The target is a UTRA domain-containing protein from Actinomycetes, shown here as what may be a single domain: MAPRVRREPPPLTTGPDRLRLLRAGGSAVRPGERVEVLGAGLEPAPADVAEALGLAVGEPVVRRQRRYVDDEGVIALSTSWLPGEFAAGAPELLVPEPLPTMTFGLIEERTGRRAVRRRDAVAVRRVPDEAAPFLDVPPGTPVLAWTNHYWDQHGTVTEYATDLLGPDRDLTAEYDMP

The starting design is a minibinder of 65 residues: SIEAIIEVREDENGKFVVRMTEPDTDDDDDVDDPEERRLLKAAGFIVADTVKQEFEELKRERERR

This is the structural model for those sequences.
Amino acid sequence: MAPRVRREPPPLTTGPDRLRLLRAGGSAVRPGERVEVLGAGLEPAPADVAEALGLAVGEPVVRRQRRYVDDEGVIALSTSWLPGEFAAGAPELLVPEPLPTMTFGLIEERTGRRAVRRRDAVAVRRVPDEAAPFLDVPPGTPVLAWTNHYWDQHGTVTEYATDLLGPDRDLTAEYDMP
Amino acid sequence: SIEAIIEVREDENGKFVVRMTEPDTDDDDDVDDPEERRLLKAAGFIVADTVKQEFEELKRERERR
Repeated sequence: MAPRVRREPPPLTTGPDRLRLLRAGGSAVRPGERVEVLGAGLEPAPADVAEALGLAVGEPVVRRQRRYVDDEGVIALSTSWLPGEFAAGAPELLVPEPLPTMTFGLIEERTGRRAVRRRDAVAVRRVPDEAAPFLDVPPGTPVLAWTNHYWDQHGTVTEYATDLLGPDRDLTAEYDMP
Repeated sequence: SIEAIIEVREDENGKFVVRMTEPDTDDDDDVDDPEERRLLKAAGFIVADTVKQEFEELKRERERR
């Protein structure tokens, strides 16, 4: 059996992949793909998000949830949380429409806080009940999942995100061989 | 479950460095599947390489400004 990590990664599971696609084609998605913004707004931080962002529980955070789809179905479900303080300088974060750049690029443009460190945790996770309908799978379906953090040049977390990959998607990479 | 941890950061000289921790179980320690461990290690290398390349490109773009 082919390894689960050989599922093609959606290009939308990492911020750097989205930045490359945007520069290459002026779009955050590949040809034949589309993004559906499922929600965008301010919410009180739940405990896990507060911990991830270094904020108090209940402190306002931006939450943006997106689903990436192609002709074969759901590619990925992506959820991002940012400190609520960013809403004033980047009000686009609160609008349920695709952003013109990747989130960390917009934050850099509007605040000067640039992403200098990223940490990813990659694992097979079971899809939680609330996410399952958006992935078109039963709850508990095992999928490849990422959680990621971005830190700025001051050592402060500017974004925490989770990505759930559609269950039939390969993880792929391209390398130039000498 | 088994988890691969990858970190890309800018060091004091402005170079992006990558660190990957060997995939290991979280605190629940249910099953240590050697095949899943190998698969997640391979996934971690792919993610680490991709993230490093993109951060290096972001730095080059900043320097052009």

The site centres on a target strand running from Val116 to Arg125. The binder lays its first strand alongside, pairing backbone to backbone, while its helix covers the neighbouring surface, including the target's Phe104, Trp146, Tyr150 and Leu171. Acidic binder residues meet target arginines along the strand.

All the structures and binding effects that follow are computed, and none is measured. Each mutant is compared with the baseline, the best design up to that point.

## Position 4, in the binder strand

Is Ala4Ile worth keeping for binding? Yes, predicted binding improves greatly, and this mutant becomes the baseline.

Both alanine and isoleucine make a backbone hydrogen bond with the target's Val122. Elsewhere, the binder's Ala43 gains contact with target Leu144, and its Phe55 loses contact with target Val116. These small shifts hardly explain so large a gain. One possibility is that isoleucine, which branches at its beta carbon and favours extended backbone, steadies the strand in the shape needed for pairing.

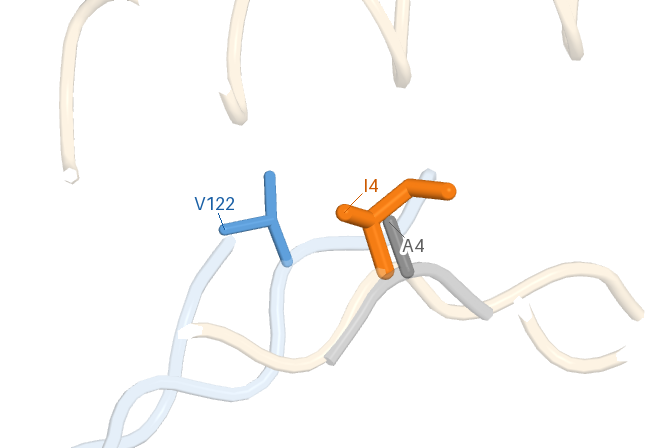
Ala4Ile beside target Val122, with the old side chain in gray, the new one in orange and target residues in blue. Each close-up shows one of several predicted models, with close polar atoms joined by dashes; the text follows the consensus of the predictions, so the two can differ.

## Position 47, in the binder helix

Is binding better after Val47Ile, or not? Better, the model predicts. The replacement joins Ile4 in the baseline.

Valine rests against the target's Leu19 and Asp120. Isoleucine keeps Asp120 and exchanges Leu19 for Trp146 and Leu171. Its extra carbon probably helps it fill the space against these hydrophobic side chains, with little change in its own shape or chemistry.

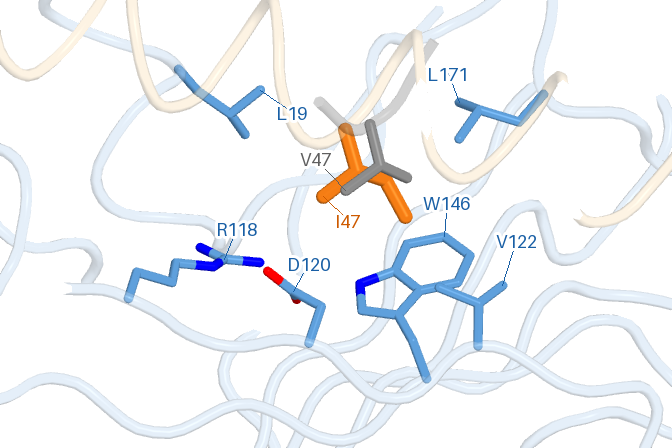
Val47Ile among target Leu19, Asp120, Trp146 and Leu171.

## Position 54, in the binder helix

Which way does Glu54Met shift affinity for the target? Neither way: predicted affinity is about the same, so the baseline keeps its glutamate.

Glutamate lies against the target's Met102, whereas methionine reaches Pro16, Leu19 and Phe104, which seem suitable company for a nonpolar chain. The binder's Glu61 also gains a salt bridge to target Arg23. But its Glu10 loses both the salt bridge to target Arg114 and the backbone bond to target Val116, and its Phe55 trades target Phe104 for Val116. The gains and losses may simply cancel.

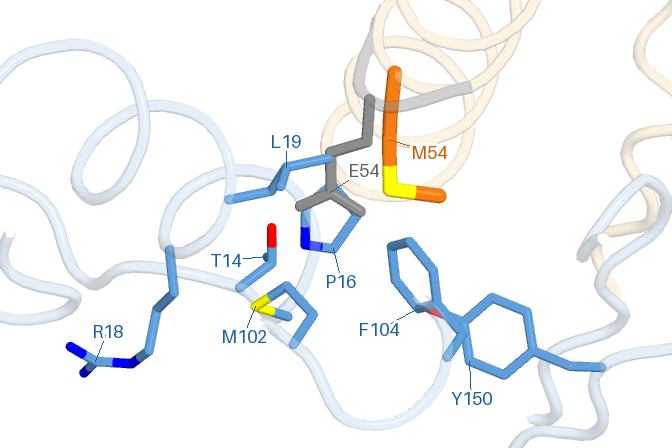
Glu54Met with target Pro16, Leu19, Met102 and Phe104.

## Position 62, late in the binder helix

Would Arg62Tyr be worth adopting? No, predicted binding declines sharply, and the arginine stays.

Arg62 forms a salt bridge with the target's Glu108 and lies against the target's Arg114, despite their like charges. Tyrosine would remove that repulsion, but it cannot supply the bridge. The mutant has no reliable modelled placement on the target, so we cannot read its contacts. A reasonable inference is that the pairing with Glu108 is worth more than the nearby positive charge costs.

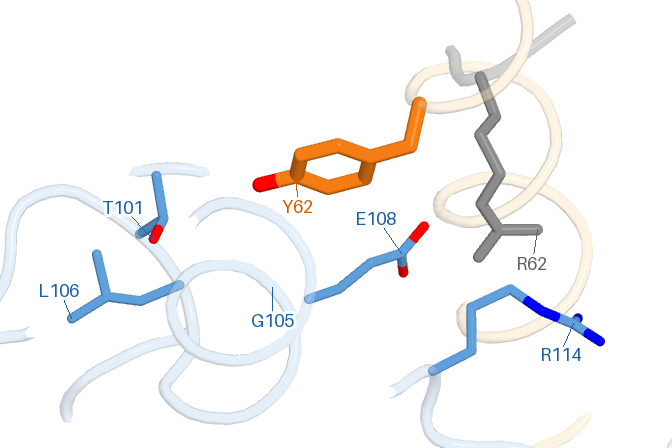
Arg62Tyr laid onto the baseline's pose, near target Glu108 and Arg114.

## Position 39, early in the binder helix

Does Leu39Ala make binding better? No better, and no worse to speak of, by prediction. The baseline retains leucine.

Leucine only grazes the target's Asp170, and alanine only grazes the target's Val5. A side chain this far to the margin probably buries little surface against the target, so trimming it gives up little.

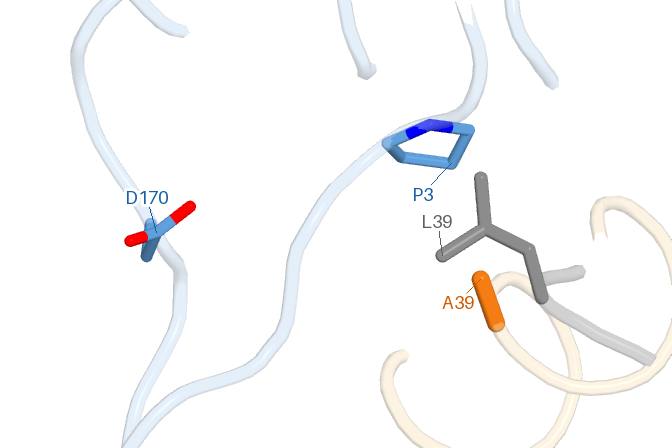
Leu39Ala with target Pro3 and Asp170.

## Position 8, in the binder strand

In which direction does Val8Tyr move affinity? Downward, and steeply, according to the prediction. Valine stays.

Tyrosine preserves valine's backbone hydrogen bond with the target's Arg118 and adds packing against that residue. Around it, however, the binder's Glu7 slips from packing on target Arg117 to packing and pairing with Arg119, and its Glu10 loses the salt bridge to target Arg114. The binder's Glu54 also moves from target Met102 to Pro16. The added contact apparently cannot make up for replacing a compact, branched side chain that suits this strand.

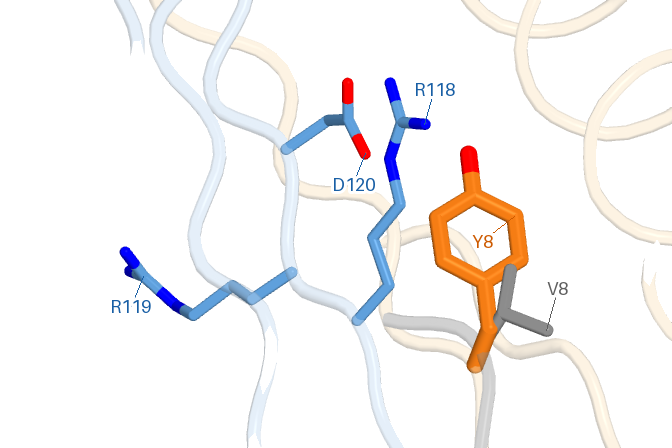
Val8Tyr beside target Arg118, Arg119 and Asp120.

## Position 43, in the binder helix

Is Ala43Leu a replacement to keep? No, computed binding falls a long way, and the baseline is unchanged.

Alanine touches the target's Leu144, and leucine touches both Leu144 and Val122. Although some contacts appear elsewhere, the binder's Ile46, a helical turn away, loses target Leu171 and Thr172, and its Glu10 loses the bridge to target Arg114. Leucine matches the hydrophobic surroundings, so size is the likelier problem: it may prop the helix away from a surface that alanine lets it approach.

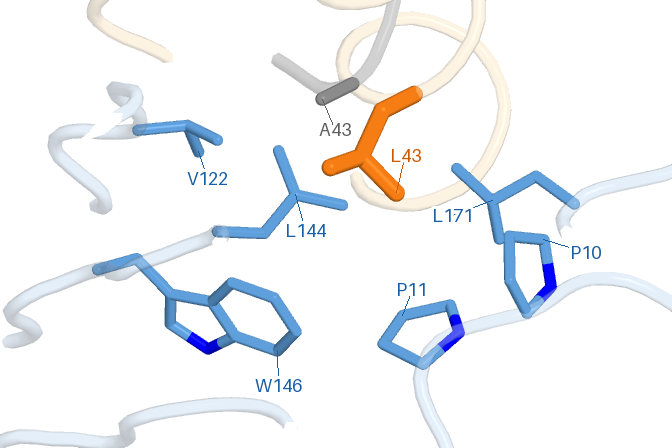
Ala43Leu among target Val122, Leu144, Trp146 and Leu171.

## Back to position 8

Is binding better with Val8Gln, or not? It is not. It is predicted to be much worse, and valine again stays.

The backbone bond with the target's Arg118 survives. As with tyrosine, the binder's Glu7 shifts its packing from target Arg117 to Arg119, and its Glu54 leaves target Met102. Its Ala43 also loses target Leu144. Since a slender polar chain fares badly just as a bulky ring does, bulk alone is an unlikely explanation. Both lack valine's compact, nonpolar, beta-branched shape, which may hold this stretch of strand in place.

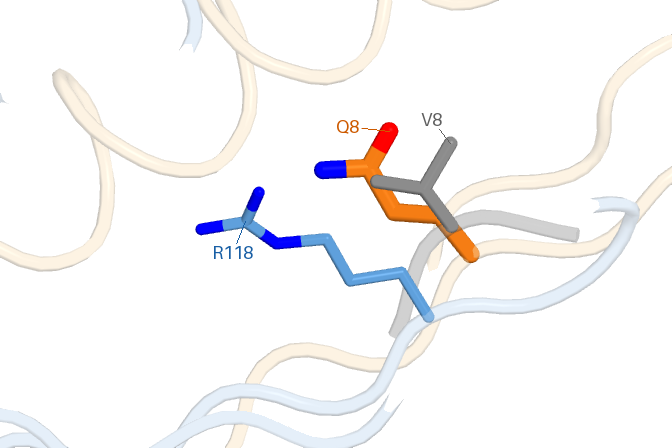
Val8Gln beside target Arg118.

## Back to position 47

Where does Ile47His send affinity? Far downward, in the model, so isoleucine is retained.

Isoleucine sits against the target's Asp120, Trp146 and Leu171. Histidine keeps Trp146, picks up Thr14 and makes a hydrogen bond to Arg118, but gives up Asp120 and Leu171. Nearby, the binder's Ala43 loses target Leu144, and its Ile46 loses target Leu171 and Thr172. The new hydrogen bond seems a poor exchange for that packing. Taken with valine, this suggests a spot that prefers a well-fitted aliphatic chain to a flat, polar ring.

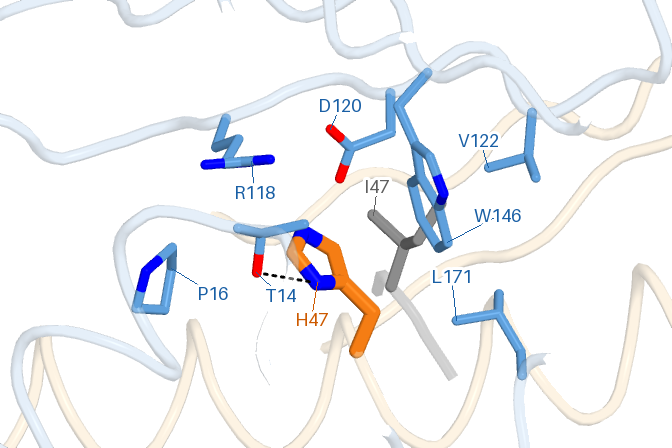
Ile47His among target Thr14, Arg118, Asp120, Trp146 and Leu171.

## Position 40, in the binder helix

Would Leu40Val be worth keeping? Not especially, since predicted binding barely changes. The baseline keeps leucine.

Both side chains lie against the target's Val122 and Ala123, and in the mutant the binder's Leu39 settles onto target Asp170. The shorter chain reaches the same partners, which suggests that this patch tolerates some variation in the size of its hydrophobic cover.

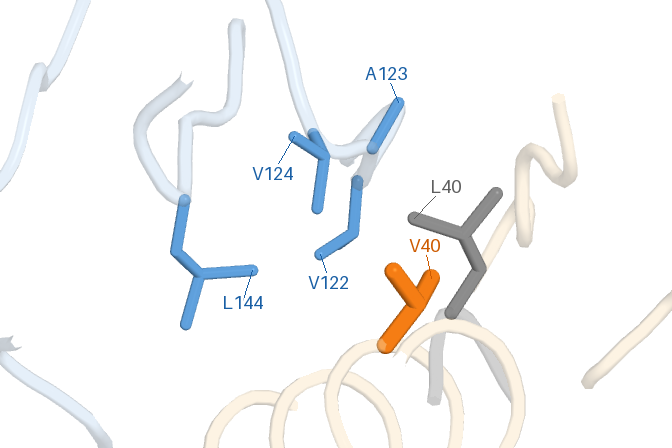
Leu40Val against target Val122 and Ala123.

## Back to position 54

Does binding get better with Glu54Phe? No, it is predicted to get worse, and glutamate remains.

Phenylalanine leaves the target's Met102 for Leu19 and Phe104. As with methionine, the binder's Glu10 loses its links to target Arg114 and Val116, and this time its Ile47 also loses target Leu171. A new salt bridge from binder Glu57 to target Arg23 does not rescue the result. Both nonpolar replacements appear to gain local packing at a cost to the end of the strand, and the rigid ring may be harder to accommodate than flexible methionine.

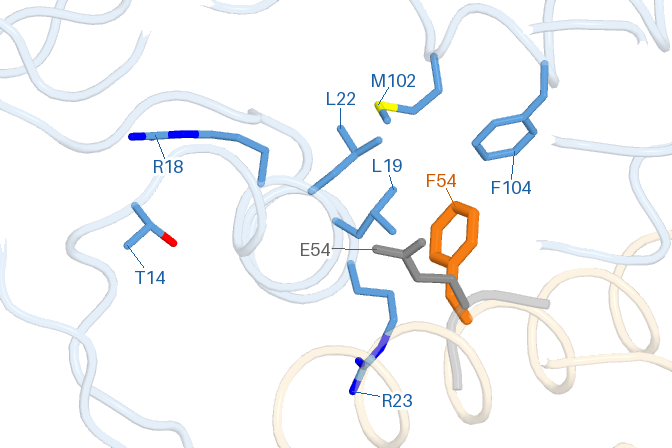
Glu54Phe with target Leu19, Arg23, Met102 and Phe104.

## Position 55, in the binder helix

Which way does affinity go with Phe55Tyr? It is expected to drop steeply, so the baseline keeps phenylalanine.

Phe55 nestles among the target's Phe104, Ala115, Arg117, Arg118 and Tyr150. Tyrosine adds just a hydroxyl, yet the model can no longer position the binder with confidence. We have no new contacts to inspect, but a snug pocket might lack either room for that hydroxyl or a hydrogen-bonding partner to offset burying it.

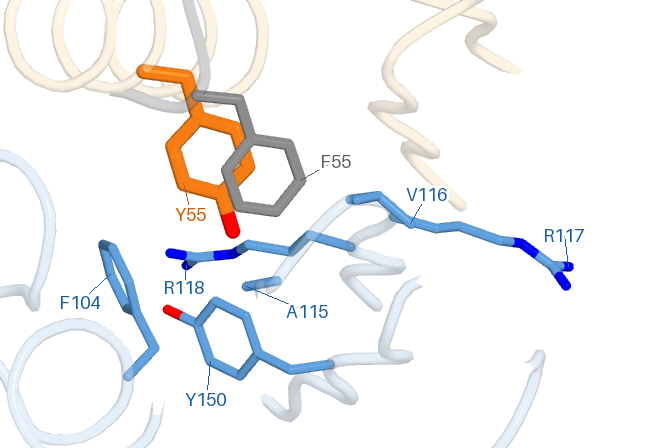
Phe55Tyr among target Phe104, Ala115, Arg117, Arg118 and Tyr150.

## Position 7, in the binder strand

Should Glu7Tyr be kept for the sake of binding? No, predicted binding suffers badly, and the replacement is set aside.

Glutamate lies along the target's Arg117 and forms a salt bridge with it. An aromatic ring can in principle stack on arginine, but no dependable bound arrangement emerges for this mutant. Losing the negative charge beside a run of target arginines is a plausible cause.

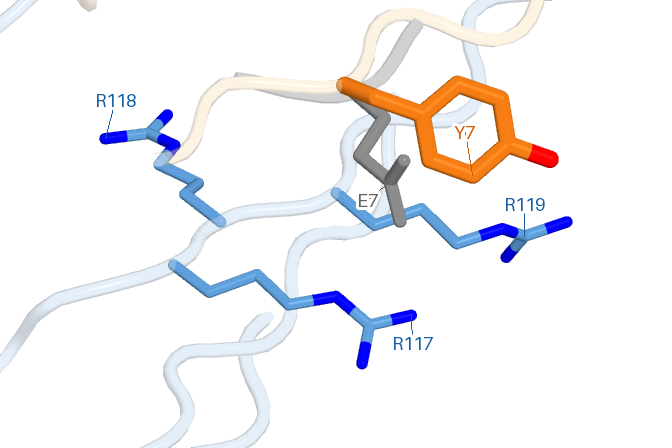
Glu7Tyr beside target Arg117, Arg118 and Arg119.

## Tryptophan at position 7

Is binding better after Glu7Trp? No, it is computed to be far worse, and the baseline stands.

Tryptophan offers a broader face to the target's Arg117, but it too removes glutamate's salt bridge, and how the mutant would sit on the target is again uncertain. The two aromatic mutants cannot tell us whether lost charge or added bulk matters more.

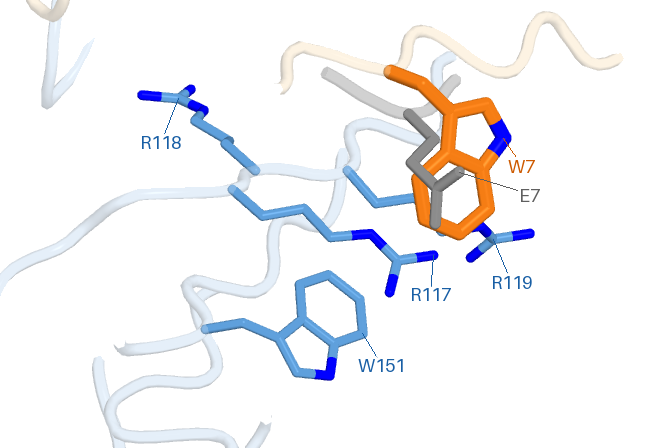
Glu7Trp with target Arg117, Arg118, Arg119 and Trp151.

## Valine at position 7

In which direction does Glu7Val shift affinity? Downward, the prediction says, though less severely than the rings do. Glutamate stays.

Valine keeps contact with the target's Arg117 and adds Arg119, but has no charge for a salt bridge. Even a small residue well suited to strands therefore falls short. Across these replacements, the simplest reading is that the charge matters and that aromatic bulk adds a further penalty.

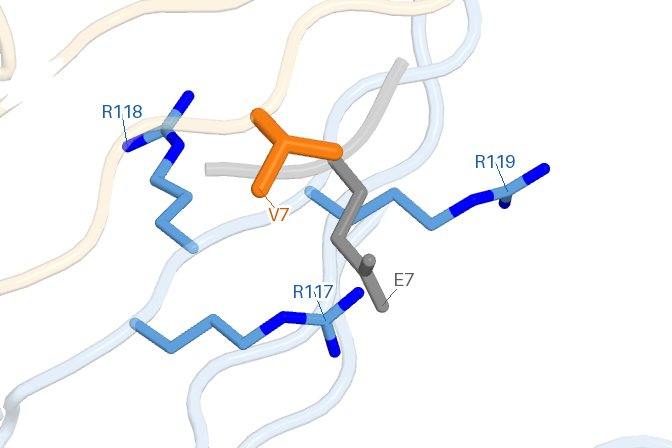
Glu7Val beside target Arg117, Arg118 and Arg119.

## What this target asks of a binder

The best design carries Ala4Ile and Val47Ile, and is predicted to bind far better than the starting design, with a confidently modelled interface.

Its sequence is: SIEIIIEVREDENGKFVVRMTEPDTDDDDDVDDPEERRLLKAAGFIIADTVKQEFEELKRERERR

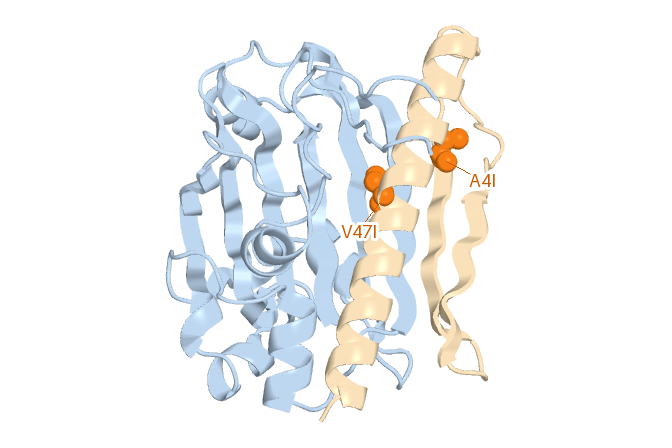
The final complex, with the target in pale blue, the binder in pale orange and the changed side chains, Ile4 and Ile47, as orange spheres.

The predictions favour a binder strand that pairs through positions 4, 6, 8 and 10 with the target's Val122, Asp120, Arg118 and Val116. Beta-branched, nonpolar residues do best at 4 and 8. Position 7 prefers glutamate opposite target Arg117. The binder's Glu3 and Glu10 likewise pair with target Arg125 and Arg114, though neither is tested directly.

On the binder helix, the predictions favour a small alanine at 43 against target Leu144, isoleucine at 47 against target Trp146 and Leu171, phenylalanine at 55 in the pocket by target Phe104 and Tyr150, and arginine at 62 opposite target Glu108. There is more latitude at 39, 40 and 54, where alanine, valine and methionine respectively make little difference.

They argue against uncharged replacements for Glu7 or Arg62, extra bulk at 43, polar groups at 8, 47 or 55, and a phenyl ring at 54. A replacement that adds contacts of its own can still lower predicted affinity, so judge it also by what happens to the rest of the interface.